# A nanobody against an L,D-transpeptidase: residue replacements and their predicted effects

The target was an L,D-transpeptidase from an unclassified member of the Elusimicrobiota, and the sequence used may be a single domain of it. Enzymes of this family cross-link peptidoglycan in bacterial cell walls. The binder was a nanobody of 118 residues. Residues in both chains are numbered sequentially.

Target sequence: MSASLSTWLRRLDRRVPWPALLAAGVFVLLGLRALETHLRARTAAAGPGFAAAAAAQDDLDVEIAERRSLKNLVAVNLDRAKRDAASLSRSRRVLFEGGLALSEEKRLLEKQWEIMTTWVLVDPTADRVQIMHGDQIDQILPLKGARERAVGGDRRALPARAVIVSKERFAHPERGKSEESDGRLDWDPPQVGTSSRARALGEYVLFTHEGLIIHGPPLDKKEHEAYAHLCLTLPLAVARKLYTRTFIGTTVVVKPASGAAPAAP

Starting binder sequence: QVQLVESGGGLVQPGGSLRLSCAASGFTFSKYDMNWYRQVPGQGLEWVTSIFDDGDTSYADSVKGRFTVSRDNPKSTVSLQMNSLKPEDTGVYYCMAEGVYDPSVEHWGQGTQVTVSS

Folding the sequences together gives this model.
């Protein structure tokens, strides 16, 4: 009977229960196995999420590249549009300035045509004054009984034609003056809005080469009668219109009165 | 701001009547002569009538006896009564104010259409 075998067996039983050591080892191995399984499951569950995040980043990278390309295209187109707008603005300014110059040229040519074609017909028989452009009537004005006359001095026939050589407008006709020289009245025309003869001739006065003075109503009839001249006295509105519509060099044609006898044989 | 506004134009039968009106603002109306002009299609402007600041009037031969111009200085208006209208009277009628003390000043309206047609 070997006591050594039983002794060894009892020694093992006293140190640590044999089943408890085996159970502890099994629990440790199960615990490590459970931890390994848990870590592998978490790693496997994260795989699809990482792939989705990587795909999302790739999609964003593509979108950023597309937006950068579009931004560059828009910037180039904007720069071209800015240059085109500047060029168009310069062209528009040149055309506008050219239009102003052409409008001024047209205005000057129309004025020259008006000056060259304007003449006046005085028709005492029809009791009217006609402002003419060539053969066309621009306006008809009433003569209102105003007639040609010689005032003082030698009797003179009124000219059938008279050419305007100067025009005078007196802003304050009551302030006109005259000077006497050698028994004759010398007319001293105004410089700025005054007249030495405005009382005698009125506000709107047309002097002709033939000596006919075409004027509006005098302010003072005595001064008018005292001034020796050959005149055609018109209503104020008619004299005003003639003054504004006629030019130096305009011809005035005076028809004889229809009741005048033909030049006697 | 100077403004002349014509009104009263329209379509009328031959022999009919129209009354045009021109309302003025922005200037002293009584210091202006008032004029009516018309533009016949295919022709230039034609003077029709004037009424001076003193109320005196003048008419083109083509309208004398048929048209009557008048002014109302308190209301700053000028009127043109057109009677016995003819197809030849068709056109755009313009009101024009001309300064009595500065005749180079001309103010024009935009015009009103008058059409005389059967």
């Amino acid at each position: 009977m070997s006591a050594s075998l039983s002794t060894w067996l009892r020694r093992l039983d006293r140190r640590v229960p044999w089943p408890a050591l085996l159970a502890a080892g099994v629990f440790v191995l199960l615990g490590l196995r459970a931890l390994e399984t848990h870590l592998r499951a978490r790693t496997a569950a994260a795989g699809p999420g990482f792939a989705a995040a990587a795909a999302a980043q790739d999609d964003l990278d593509v979108e950023i590249a597309e937006r950068r390309s579009l931004k560059n295209l828009v910037a180039v187109n904007l720069d071209r549009a800015k240059r085109d707008a500047a060029s168009l603005s310069r062209s528009r300014r040149v055309l506008f300035e050219g239009g102003l110059a052409l409008s001024e040229e047209k205005r000057l040519l129309e004025k020259q045509w008006e000056i060259m074609t304007t003449w006046v017909l005085v028709d005492p028989t029809a009791d009217r004054v006609q402002i003419m452009h060539g053969d066309q009537i621009d306006q008809i004005l009433p003569l209102k009984g105003a007639r040609e006359r010689a005032v003082g001095g030698d009797r003179r026939a009124l000219p059938a034609r008279a050419v305007i050589v100067s025009k005078e407008r007196f802003a304050h006709p009551e302030r006109g003056k005259s000077e006497e020289s050698d028994g004759r009245l010398d007319w001293d025309p105004p410089q700025v809005g005054t007249s030495s003869r405005a009382r005698a001739l009125g506000e709107y006065v047309l002097f002709t080469h033939e000596g006919l003075i075409i004027h509006g109503p005098p302010l003072d009839k005595k001064e008018h009668e005292a001034y020796a001249h050959l005149c055609l006295t018109l209503p104020l509105a008619v004299a005003r219109k003639l003054y504004t519509r006629t030019f130096i060099g305009t011809t005035v044609v005076v028809k004889p009165a229809s009741g005048a006898a033909p030049a006697a044989p | 701001q100077v403004q002349l506004v014509e009104s009263g134009g329209g379509l009328v039968q031959p022999g009919g009547s129209l009354r045009l009106s021109c309302a003025a603002s922005g200037f002293t109306f009584s210091k202006y002569d008032m004029n009516w002009y018309r533009q016949v299609p295919g022709q230039g402007l034609e003077w029709v009538t004037s009424i001076f600041d003193d109320g005196d009037t003048s008419y083109a031969d083509s309208v004398k006896g048929r048209f009557t111009v008048s002014r109302d200085n308190p209301k700053s208006t000028v009127s043109l009564q057109m009677n016995s209208l003819k197809p030849e009277d068709t056109g755009v009628y313009y009101c024009m104010a001309e300064g009595v003390y500065d005749p180079s000043v001309e103010h024009w309206g935009q015009g009103t259409q008058v059409t005389v047609s059967s």

The target site combined helical residues (K111, E114, A237, R240, K241, T244, R245), strand residues (R128, I137, D138, Q139, I140, L141, P142, R169, E179, S181, Y204) and D182 in a loop. It was rich in lysine and arginine, with a smaller nonpolar patch around I140, L141, P142 and A237.

Everything said here about binding, structures and outcomes alike, was computed, not measured. Each round tested one or more replacements against the best design so far, called the reference. The starting design had no dependable modelled placement on the target, so its residues could not at first be assigned contacts.

## Round 1: D102T

D102 sat in CDR3, the binder's most variable loop. The replacement exchanged an acidic side chain for a small, neutral, polar one. No contact could be assigned to D102 beforehand.

The variant came out behind in the prediction, and the reference was kept. T102 had no reliable placement either, so contacts do not explain the result. Losing a negative charge near a basic target may have contributed.

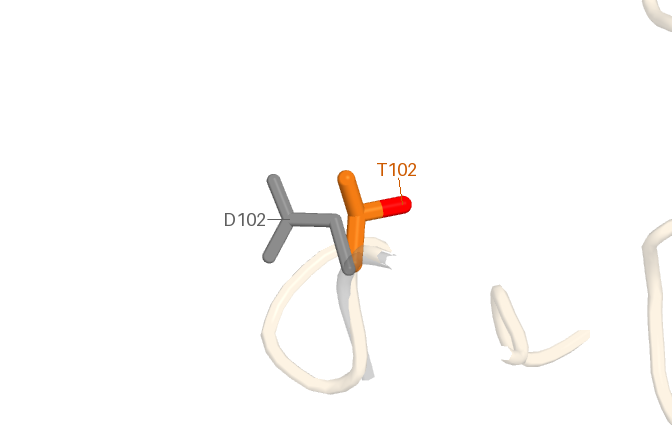
Close-up of D102T, with the old side chain gray and the new one orange; no residue of the target, which is colored blue in these views, is close enough to be drawn. In every panel, a dashed line is a polar contact in that particular model; the text follows the consensus of the predictions, so the two can differ.

## Round 2: D53Q

D53 lay in CDR2. Glutamine is slightly longer than aspartate and still polar, but carries no charge. The old residue had no assignable contact.

Predicted binding was reduced, so the reference did not change. Q53 also lacked a trustworthy placement. The lost charge is a plausible reason, given the many basic residues on the target, but no modelled contact confirms it.

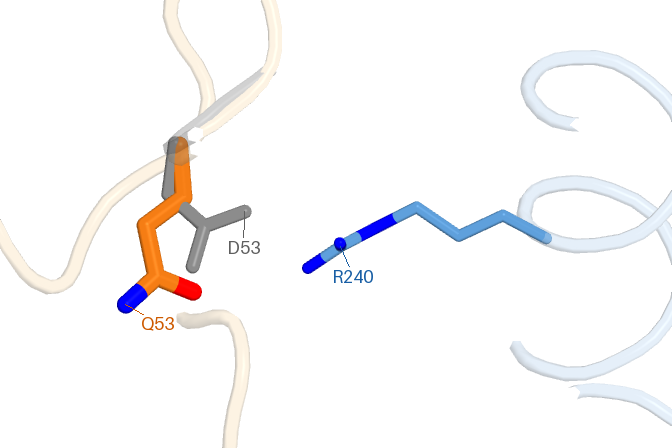
Close-up of D53Q, with R240 of the target drawn.

## Round 3: V100Y

This round turned to V100, in the middle of CDR3, where a compact nonpolar side chain gave way to a large aromatic one with a hydroxyl group. Again, no contact was known for the old residue.

The tyrosine variant was expected to be a weaker binder, and the reference stood. With Y100 equally unplaced, the contacts offer no explanation; the added bulk is only a possible cause.

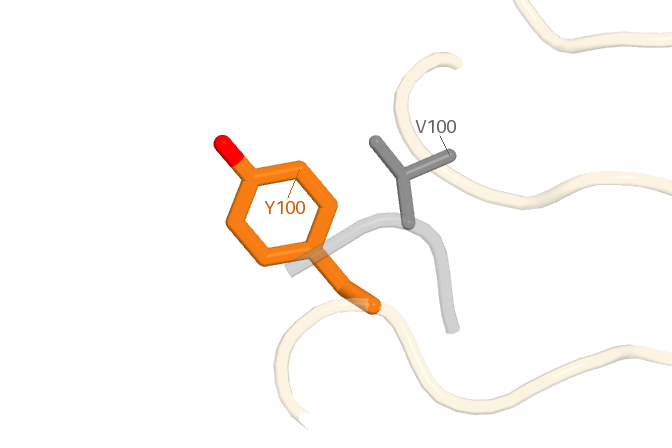
Close-up of V100Y, with no target residue close enough to be drawn.

## Round 4: Y101W

Next to V100 in CDR3, Y101 was replaced by tryptophan, which is also aromatic but larger and lacks the tyrosine hydroxyl. Y101 had no contact that could be assigned.

In the prediction this variant fell behind the reference, which was retained. W101 had no dependable placement, and nothing in the contacts accounts for the drop.

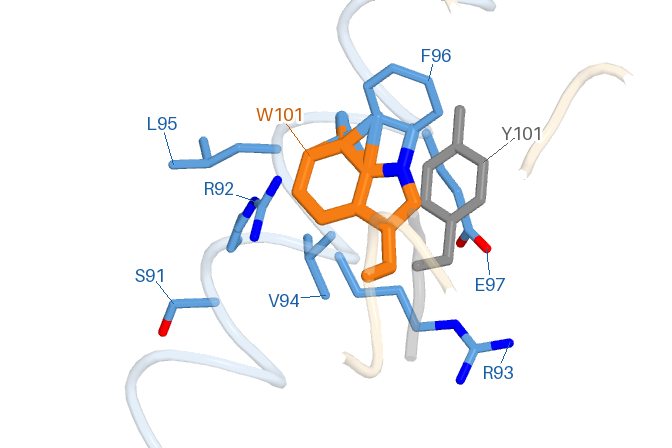
Close-up of Y101W, with target residues S91, R92, R93, V94, L95, F96 and E97 drawn.

## Round 5: D56V

D56 was a CDR2 residue without an assignable contact. Valine removed its negative charge and left a small nonpolar side chain.

The variant came out ahead in the prediction and became the new reference. V56 now grazed P142 and V238 of the target. An uncharged side chain probably suited these nonpolar neighbors better than aspartate did, although the contact was slight.

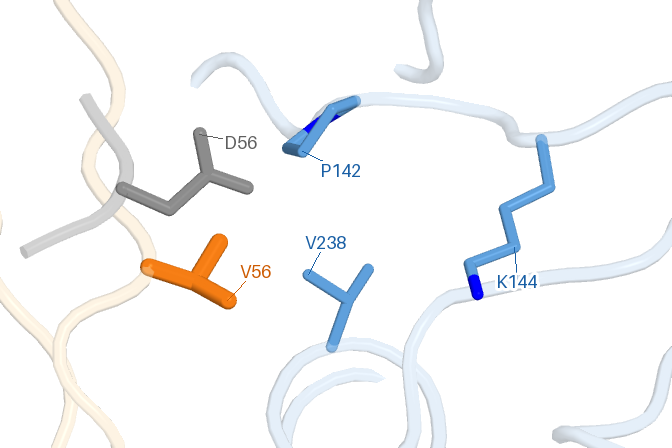
Close-up of D56V, with target residues P142, K144 and V238 drawn.

## Round 6: Y101H and V105D

Two CDR3 positions changed together. In the reference, Y101 lay against R240 of the target, while V105 had no steady contact with it. Histidine is smaller than tyrosine, and V105D introduced a negative charge.

Predicted binding was essentially unchanged, and the reference was not replaced. H101 made only faint contact with R169 and D188, and D105 still had no steady partner. The lost packing on R240 either mattered little or was offset; the contacts do not say which.

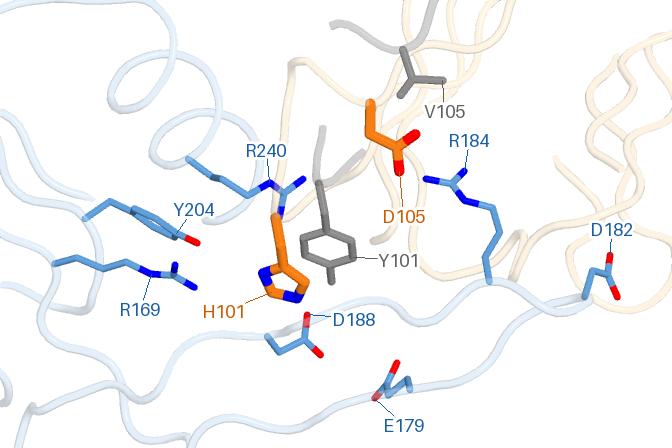
Close-up of Y101H and V105D, with target residues R169, E179, D182, R184, D188, Y204 and R240 drawn.

## Round 7: D53K, D54G, S58G and V105P

Three of these replacements were in CDR2 and one in CDR3. D53 formed a salt bridge with R240, D54 lightly touched A237, and the side chain of S58 hydrogen-bonded to the backbone of I140. V105 had no steady target contact.

Predicted binding was sharply reduced, and the reference carried on. None of the four new residues had a reliable placement. Lysine at 53 would have set a positive charge where R240 had an acidic partner, and glycine at 58 has no side chain to hydrogen-bond, but the round cannot separate these effects.

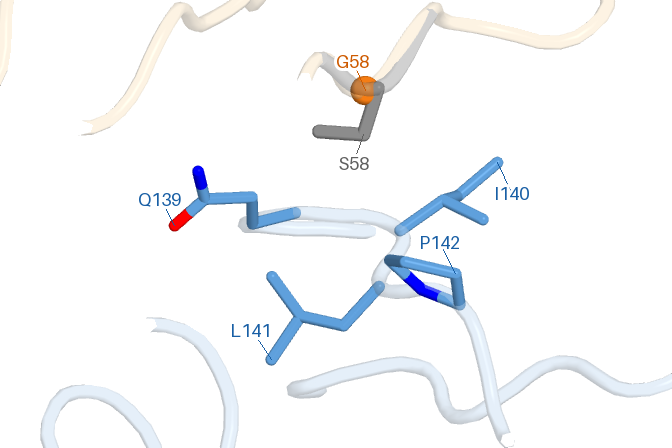
Close-up of S58G, laid onto the earlier design's pose, with target residues Q139, I140, L141 and P142 drawn.

## Round 8: F52L, D54E, G99H and Y101D

This round altered two positions in CDR2 and two in CDR3. F52 packed on L141, A237, V238 and K241; D54 lightly touched A237; Y101 lay against R240; and G99 had no steady contact.

The combination was expected to be a stronger binder and became the reference. The modelled pose shifted. L52 kept its packing on A237 and K241, E54 packed on A237 and formed a salt bridge with R240, and D101 formed one with R169. V56 now rested against P142, while H99 still had no steady contact. The added acidic pairings probably helped, but no single replacement can be credited.

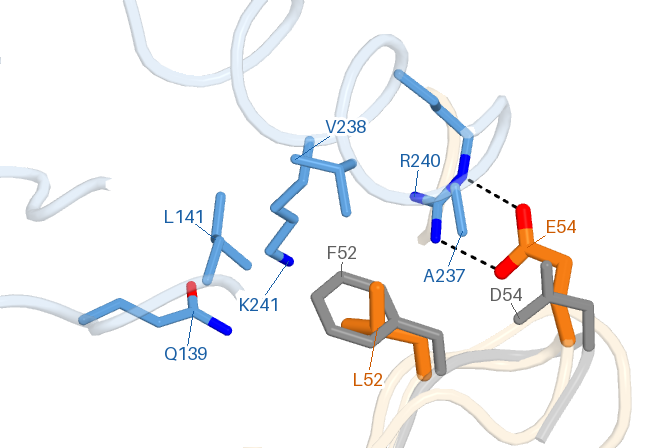
Close-up of F52L and D54E, with target residues Q139, L141, A237, V238, R240 and K241 drawn.

## Round 9: E54W and S58Y

Both replacements put large aromatic side chains into CDR2. E54 packed on A237 and held a salt bridge with R240; the side chain of S58 hydrogen-bonded to the backbone of I140.

The variant came out far behind in the prediction, leaving the reference in place. Neither new residue could be placed with confidence. Tryptophan cannot supply the charge that paired with R240, and tyrosine is much bulkier than serine; either or both may have been responsible.

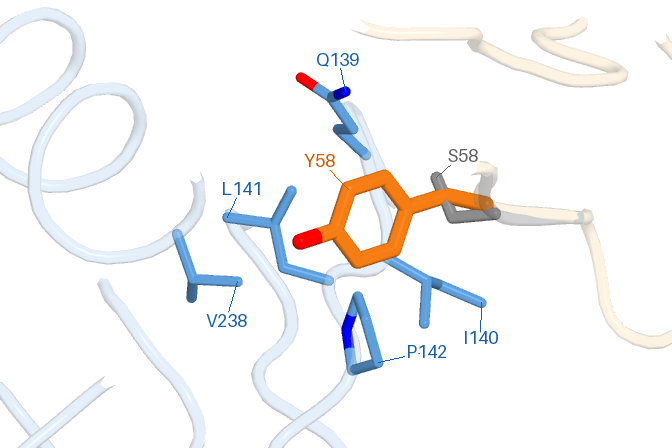
Close-up of S58Y, laid onto the earlier design's pose, with target residues Q139, I140, L141, P142 and V238 drawn.

## Round 10: S50N, L52W, S58F and P103H

In CDR2, S50 hydrogen-bonded to Q139, L52 packed on A237 and K241, and S58 hydrogen-bonded through its side chain to the backbone of I140. In CDR3, P103 packed on T244. All four residues were replaced by larger ones.

A much weaker binder was expected, and the reference was unaltered. The dependable placement was lost for every changed residue. Added bulk at several contact points is a likely cause, and phenylalanine at 58 also lacks a hydrogen-bonding side chain, but the contributions remain unresolved.

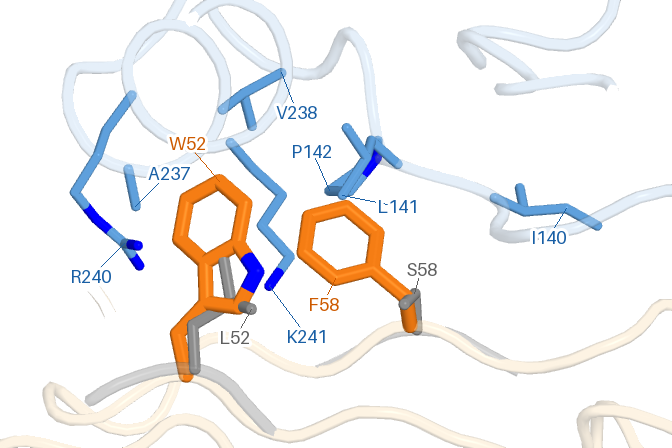
Close-up of L52W and S58F, laid onto the earlier design's pose, with target residues I140, L141, P142, A237, V238, R240 and K241 drawn.

## Round 11: V56L, S58I, V100E and D101Q

V56 packed on P142 and A237, and the side chain of S58 hydrogen-bonded to the backbone of I140. In CDR3, V100 packed on R240 and hydrogen-bonded to it through its own backbone, while D101 formed a salt bridge with R169.

Predicted binding fell steeply, so the reference remained. The four new residues had no trustworthy placement. Isoleucine cannot replace serine's side-chain hydrogen bond, and glutamine cannot replace aspartate's charge, so both losses may have counted.

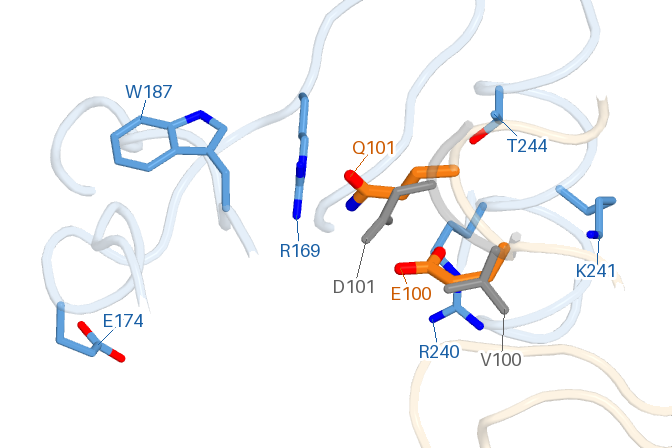
Close-up of D101Q and V100E, with target residues R169, E174, W187, R240, K241 and T244 drawn.

## Round 12: D101F

Here D101 was changed alone. Its salt bridge with R169 linked CDR3 to a strand of the target, and phenylalanine substituted a large, uncharged aromatic ring.

The prediction placed this variant far behind the reference, which was kept. F101 had no dependable placement. The likely reason is the missing negative charge opposite R169; since nothing else changed, the loss can be traced to this position.

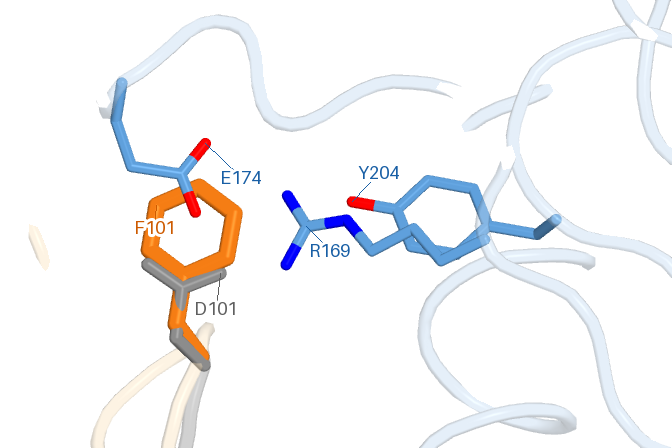
Close-up of D101F, laid onto the earlier design's pose, with target residues R169, E174 and Y204 drawn.

## Round 13: E98Y

E98, at the start of CDR3, formed salt bridges with K241 and R245 on a target helix. Tyrosine is polar at its tip but normally uncharged.

Predicted binding was greatly reduced, and the reference held. Y98 could not be placed reliably. Losing the acidic partner of two basic residues is the probable cause, again isolated to one position.

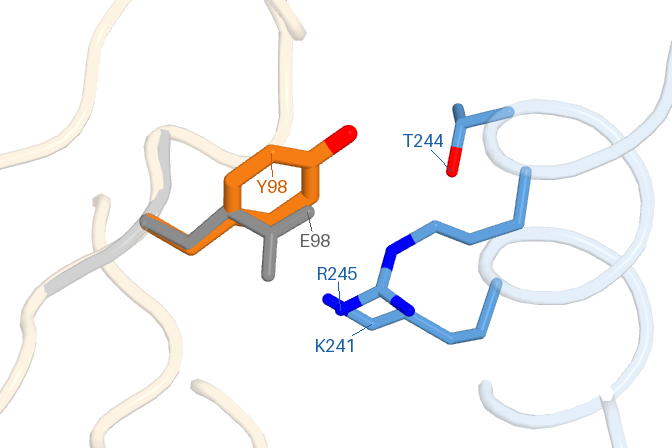
Close-up of E98Y, laid onto the earlier design's pose, with target residues K241, T244 and R245 drawn.

## Round 14: S50T

S50 in CDR2 hydrogen-bonded to Q139. Threonine keeps the hydroxyl group and adds a methyl group.

The variant was expected to be a weaker binder, so the reference persisted. T50 kept the hydrogen bond and also packed on Q139, and the binder's D33 gained packing on K241. However, L52 lost its packing on K241 and E54 its salt bridge with R240. The extra bulk may have disturbed these neighbors at a net cost.

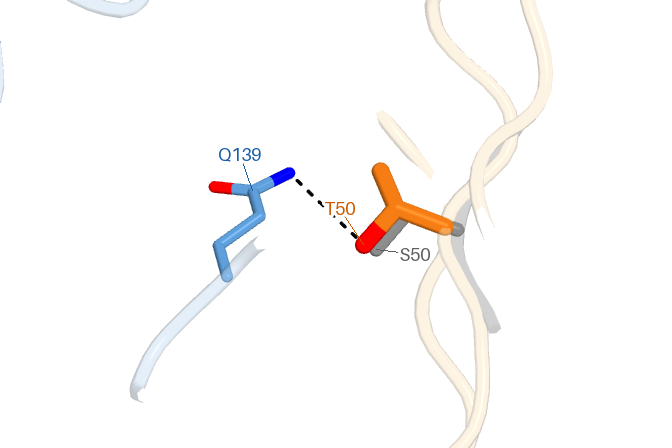
Close-up of S50T, with Q139 of the target drawn.

## Round 15: E106K

E106, late in CDR3, had no steady target contact. Lysine reversed its charge.

Predicted binding was improved, and the variant became the reference. K106 came near R245, a like charge that would not ordinarily be favorable, while P103 gained packing on R245. That packing may have helped, but the contacts do not fully explain the gain.

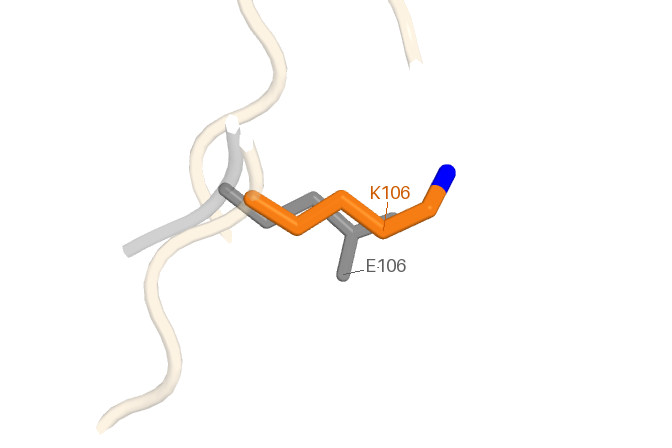
Close-up of E106K, with no target residue close enough to be drawn.

## Round 16: V56T and S104D

V56 in CDR2 packed on P142 and A237; S104 in CDR3 had no steady contact. Threonine is close to valine in size but more polar, and S104D added a negative charge.

This pair came out ahead in the prediction and was adopted as the reference. T56 kept its packing on P142 but not on A237. D104 formed a salt bridge with K111, though it also sat near the like-charged E114. The new salt bridge probably contributed, but the two replacements were not tested separately.

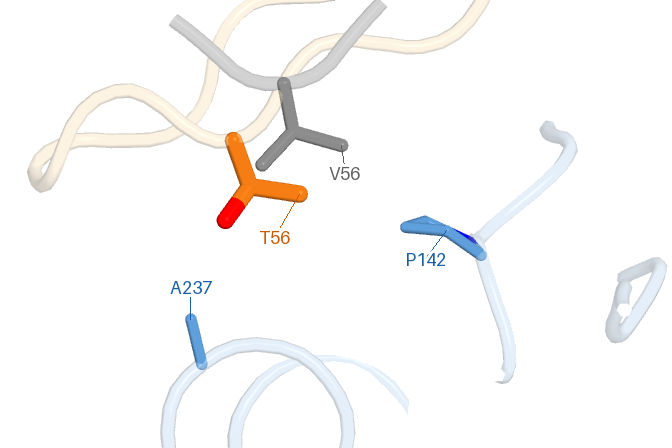
Close-up of V56T, with target residues P142 and A237 drawn.

## The final design

The design from round 16 was the overall best, and it was expected to be a far stronger binder than the starting design. Its modelled placement was confident.

Final binder sequence: QVQLVESGGGLVQPGGSLRLSCAASGFTFSKYDMNWYRQVPGQGLEWVTSILDEGTTSYADSVKGRFTVSRDNPKSTVSLQMNSLKPEDTGVYYCMAEHVDDPDVKHWGQGTQVTVSS

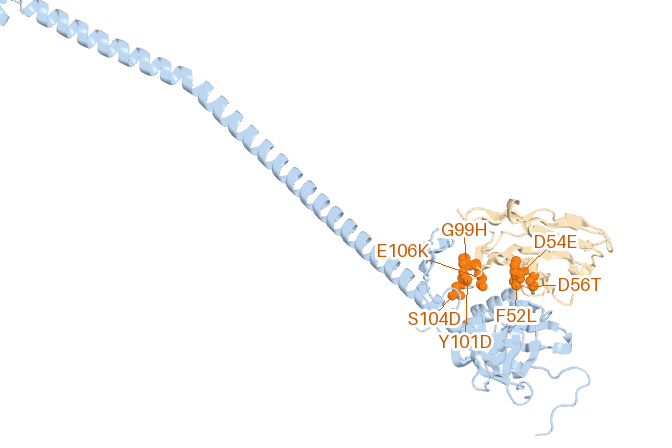
The whole final complex, with the target pale blue, the binder pale orange, and the side chains that differ from the start shown as orange spheres.

## What this target wants from a binder

Above all, the predictions favored acidic side chains facing the target's basic residues. E98 paired with K241 and R245, and D101 with R169; single replacements by uncharged aromatics at either position were predicted to be very costly. D53 paired with R240, and neither glutamine nor lysine was favored there, although lysine was tested only in a group. D33 (with R240 and K241), D61 (with R128) and D104 (with K111) completed the pattern, the first two without being varied. The rule was not simply to add negative charge: K31 paired with the acidic E179, and E106K was favored at a position without a steady contact.

CDR2 called for small, well-fitted residues. S50 hydrogen-bonded to Q139, and even threonine was predicted to be worse. The side chain of S58 bonded to the backbone of I140; glycine, tyrosine, phenylalanine and isoleucine all appeared in failed combinations, so serine looks preferable, without proof from a single replacement. L52 and E54 packed on A237, and T56 on P142. At 56, uncharged valine was favored over aspartate, while the later change to threonine was tested only alongside S104D.

Elsewhere, W47 packed on Q139 and I140, P103 on T244 and R245, and F27 and Y32 on D182, with Y32 also hydrogen-bonded to D182. V100 packed on R240 and bonded to it through its backbone; tyrosine was disfavored there, and glutamate failed within a group. On these predictions, a new binder should keep the acidic contacts, keep 50 and 58 small and able to hydrogen-bond, and avoid bulky aromatics at 54, 58, 98 and 101, with the evidence firmest at 98 and 101.